# A two-helix minibinder against a Paracoccus FCD domain protein

The target is an FCD domain protein from Paracoccus, possibly represented here by a single domain. The starting binder, 63 residues long, meets it at R103 and along the stretch from R139 to D151. All structures and effects described below are predictions from a structural model, plausible but untested by experiment.

Target sequence: MSPDPSRSTDPTALLDQFEALGEISALCATLAARRAPLAEMQALEDLVNRIEEADPHAFRQASLDLHDRICRLTKNAELGGLAAGLRTRLAPLWPVWPVGDDRRQRAMHEYRALAEAICDRDEDQAAIVMRGHLRALSREVLFTAGVCPTDLV

Starting binder: SLEELREDLEIHQNNYAKIEAKRNAAVAAGLPSDSDAIVDYEEGMSFLEGDMAVLREMIAEAQ

Mutations are always in the binder. Each trial is compared with the reference, the best design up to that point.

## The surface around R103 and T144

The first trial combines N15->G, G44->A, F47->D and D51->Q, and the calculation strongly disfavors it. In the reference, N15 hydrogen-bonds to the target's T144 backbone, G44 grazes F143, F47 rests against R103, E140, F143 and T144, and D51 forms a salt bridge with R103. The variant has no reliable placement, and no single mutation can be blamed.

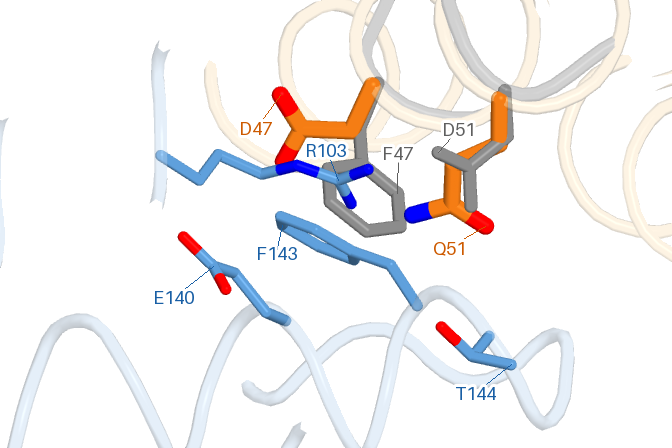
F47->D and D51->Q, laid onto the earlier pose near R103, E140, F143 and T144, with old side chains gray, new ones orange and target residues blue. Dashes in these pictures mark polar contacts in a single prediction; the text goes by what most predictions agree on, which may be fewer bonds.

H12->R is favored and enters the reference. Both histidine and arginine only brush the target's T144, so the contacts do not explain the gain.

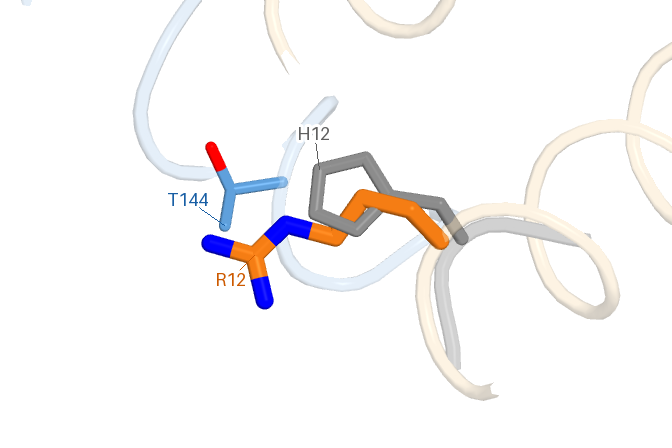
H12->R beside the target's T144.

S46->E leaves the prediction essentially unchanged and is not kept. Neither side chain holds a steady contact with the target.

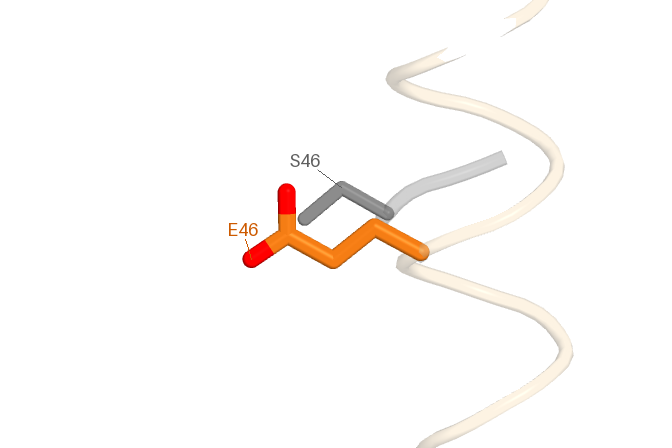
S46->E, with no target residue close enough to draw.

The calculation disfavors D8->S. Aspartate has no stable partner here, whereas serine hydrogen-bonds to the target's D4. A new hydrogen bond is thus no guarantee of improvement, and the cause of the decline is unclear.

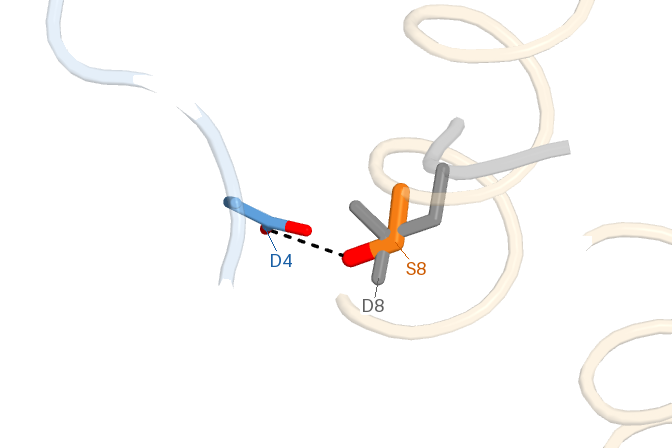
D8->S with the target's D4.

G50->A is favored and carried forward. Glycine scarcely reaches the target's R103, while alanine packs against it. The added methyl group may fill a small gap, and alanine also generally stabilizes a helix.

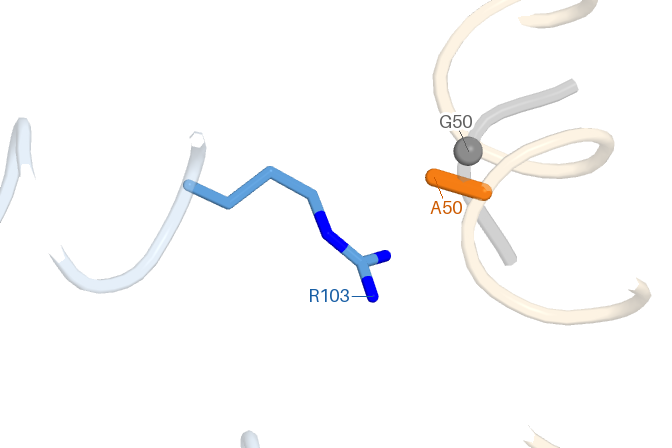
G50->A next to the target's R103.

## The central face of the second helix

F47->Y is strongly disfavored. In the current reference, F47 lies against the target's W97, R103, E140 and F143, and its backbone hydrogen-bonds to R103. Tyrosine loses that bond and the W97 contact, suggesting that this pose accommodates the extra hydroxyl poorly.

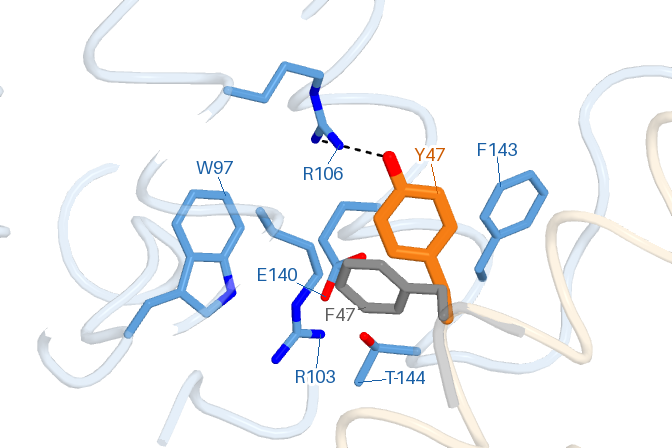
F47->Y among the target's W97, R103, R106, E140, F143 and T144.

L48->M is also disfavored, though less severely. Leucine packs on the target's F143, and methionine reaches T144 as well. Elsewhere, the binder's I11 and R12 gain packing, but its F47 loses the backbone bond to R103 and its D8 approaches the like-charged target D4. These costs may outweigh the added contact.

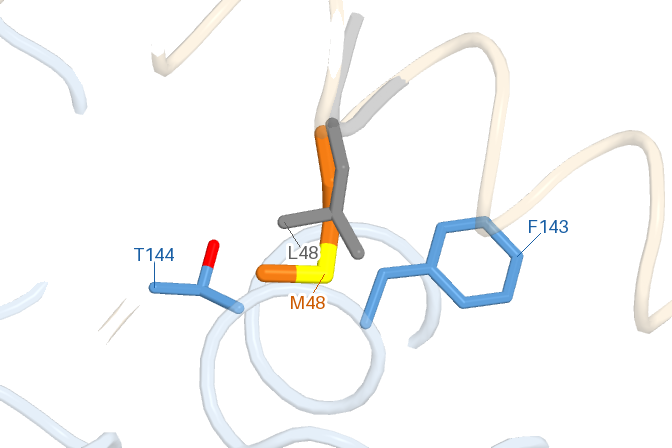
L48->M against the target's F143 and T144.

The calculation strongly disfavors F47->S. Serine hydrogen-bonds to the target's E140 and retains the F143 contact and backbone bond to R103, but gives up the ring's packing on W97 and R103. The binder's A50 also leaves R103, and its E43 nears the similarly negative E140. This pose seems to depend on the phenyl ring.

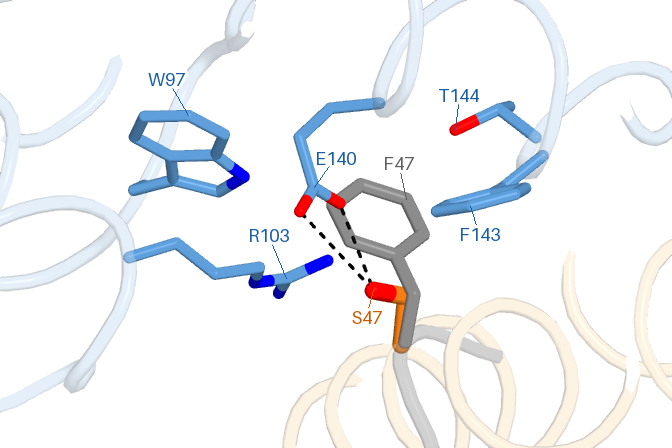
F47->S with the target's W97, R103, E140, F143 and T144.

Made together, D40->E, F47->S, D51->Q and V54->A are favored, and all four enter the reference. The pose shifts. E40 keeps the salt bridge to the target's R139 and the bond to the T150 backbone, while extending to F143, C148 and P149. S47 touches R103 and hydrogen-bonds to E140. Q51 trades the R103 salt bridge for packing on P95 and V96 and hydrogen bonds to T144 and the V96 backbone. A54 touches P56 in addition to P98.

On the first helix, D8 now pairs with the target's R60, and R12 bonds to the P92 backbone despite lying near R60's positive charge. A50 loses its packing on R103. No mutation can take sole credit, but the serine that is so costly alone is accommodated here, probably because the shifted binder draws support from the target's P95–P98 loop.

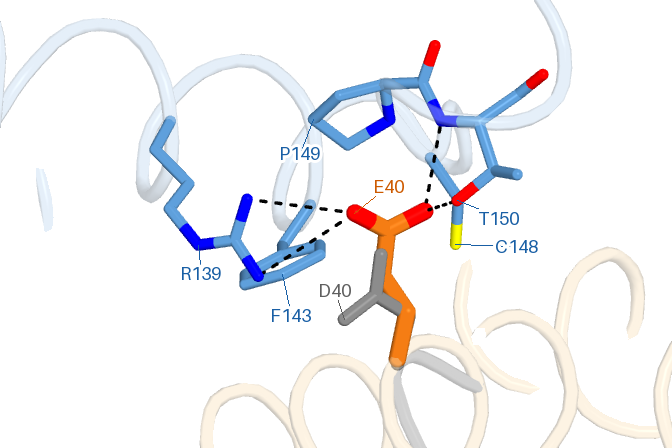
D40->E with the target's R139, F143, C148, P149 and T150, the old binder laid onto the new pose.

## Positions facing G146, V96 and F143

N15->G on its own is favored and joins the reference. Asparagine packs along the target's T144–G146 and bonds to the T144 backbone, whereas glycine only skims F143–G146. The binder's K18 gains contact with G146, while Q51 loses its bond to T144. Removing the side chain may let the first helix settle more comfortably against this turn.

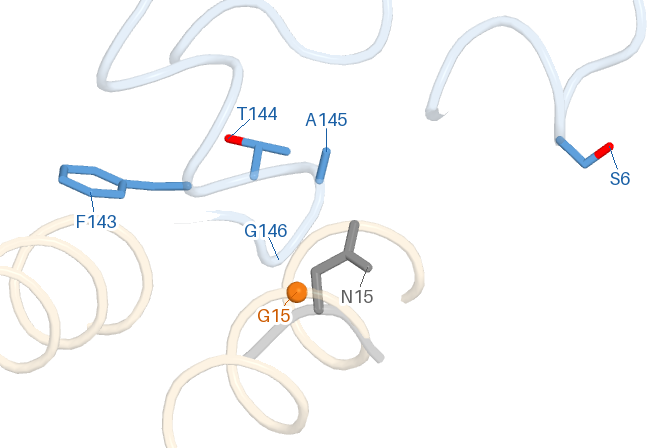
N15->G near the target's S6, F143, T144, A145 and G146.

Q51->Y is strongly disfavored. Glutamine fits against the target's P95, V96 and W97 and hydrogen-bonds to the V96 backbone; with tyrosine, the model cannot place the binder confidently. A rigid, bulky ring probably cannot reproduce the fit of the slender amide.

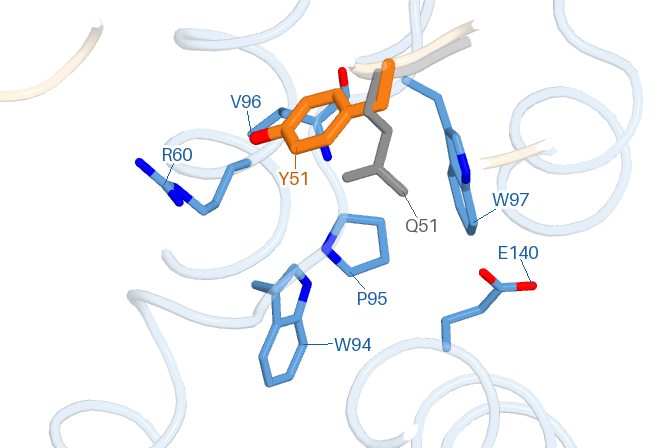
Q51->Y laid onto the earlier pose, with the target's R60, W94, P95, V96, W97 and E140.

The calculation strongly disfavors G44->K as well. Glycine lightly touches the target's F143, whereas lysine forms a salt bridge with D124 in a different pose altogether. The likely reading is that the original arrangement has no room for a long, charged side chain here.

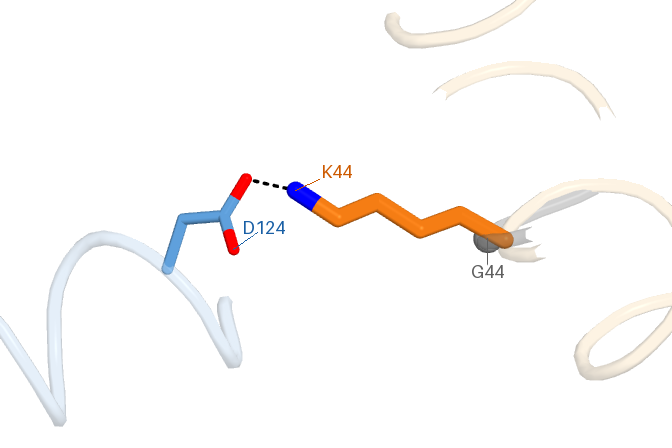
G44->K with the target's D124, the old binder laid onto the new pose.

K18->Q makes no appreciable difference, so lysine stays. Both residues rest on the target's G146, a contact that appears not to need a charge.

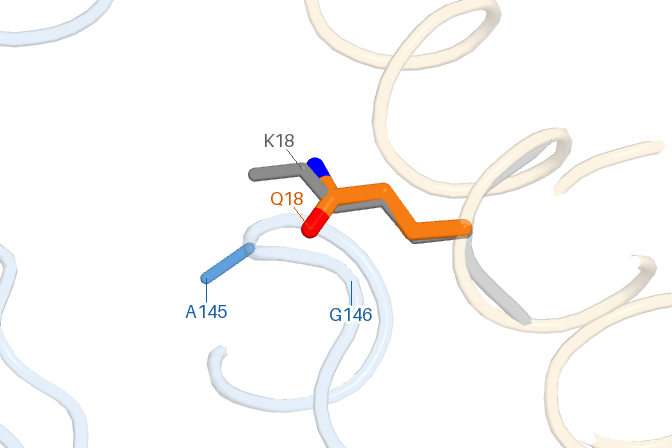
K18->Q beside the target's A145 and G146.

## The ends of the second helix's binding face

M58->A is neutral in the calculation and is not adopted. Methionine lies on the target's P56 and H57, while alanine makes no lasting contact, so this peripheral packing seems to contribute little.

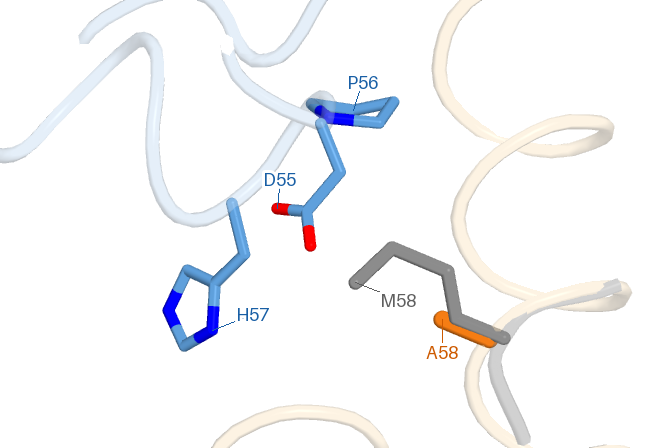
M58->A near the target's D55, P56 and H57.

The reversion E40->D is neither favored nor disfavored, and glutamate remains. Aspartate preserves the salt bridge to the target's R139 and packing on C148 and T150, but loses the F143 and P149 contacts and the hydrogen bonds to T150. The binder's K22 meanwhile gains packing on D151. The shared negative charge may matter more than reach.

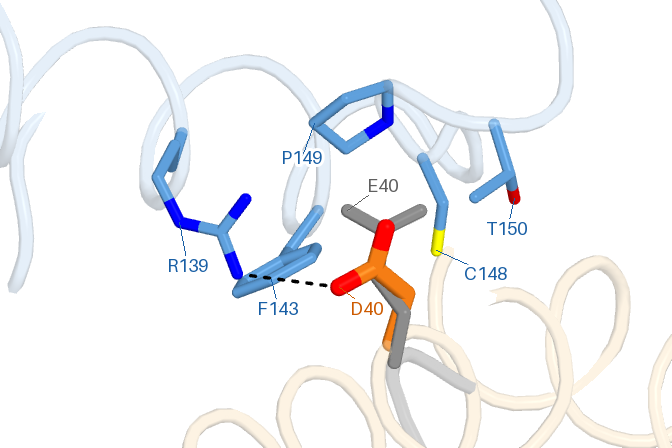
E40->D with the target's R139, F143, C148, P149 and T150.

L55->R is disfavored. Leucine packs on the target's V96; arginine instead touches P98 and forms a salt bridge with D101. The pose shifts, and despite new first-helix contacts, the binder's L5 leaves H57 and its D8 separates from R60. The new ion pair apparently does not repay these losses.

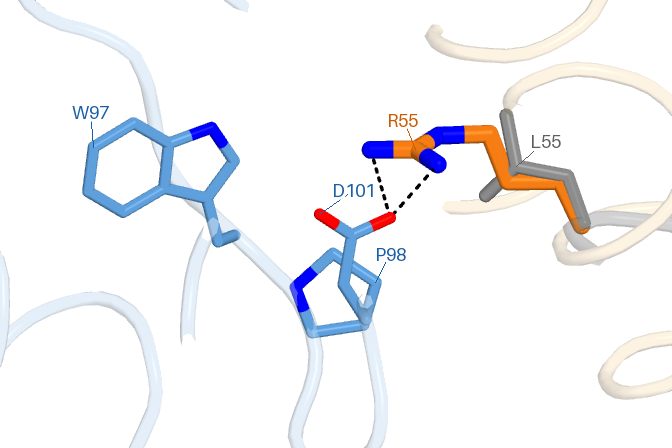
L55->R with the target's W97, P98 and D101, the old binder laid onto the new pose.

## The interface as a whole

The best design carries H12->R, N15->G, D40->E, F47->S, G50->A, D51->Q and V54->A. The calculation strongly favors it over the start and models its interface with confidence.

Final binder: SLEELREDLEIRQNGYAKIEAKRNAAVAAGLPSDSDAIVEYEEGMSSLEAQMAALREMIAEAQ

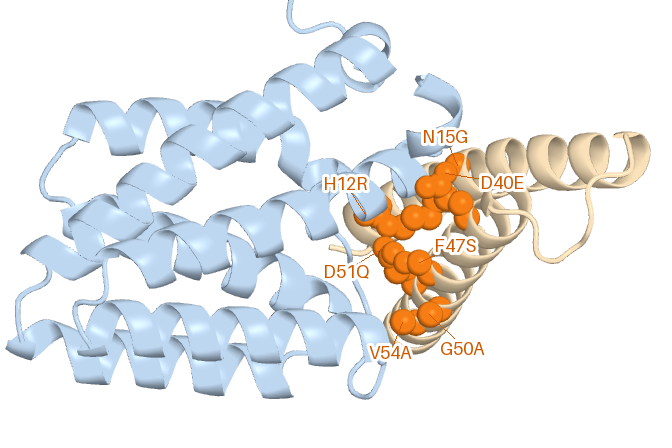
The final complex, with the target pale blue, the binder pale orange and side chains that differ from the start as orange spheres.

The predictions favor a binder that spans the target's R139–D151 stretch and its P92–P98 segment. At the first, they favor glycine at binder positions 15 and 44 and leucine at 48, with either acid at 40 facing R139. The binder's I19 adds nonpolar packing, and K22, Y41 and E43 add polar contacts, although these four are not varied.

At the second, the favored design places glutamine at 51 against the V96 backbone, alanine at 54 beside P98 and leucine at 55 on V96, supported by R12 and by D8 paired with the target's R60. Position 47 depends on context, with phenylalanine preferred in the original pose and serine accommodated alongside the mutations that accompany the shift. Positions 18, 46 and 58 tolerate the substitutions tried. The predictions argue against tyrosine at 47 or 51, methionine at 48, serine at 8, and long positive side chains at 44 or 55, even where these offer a new contact.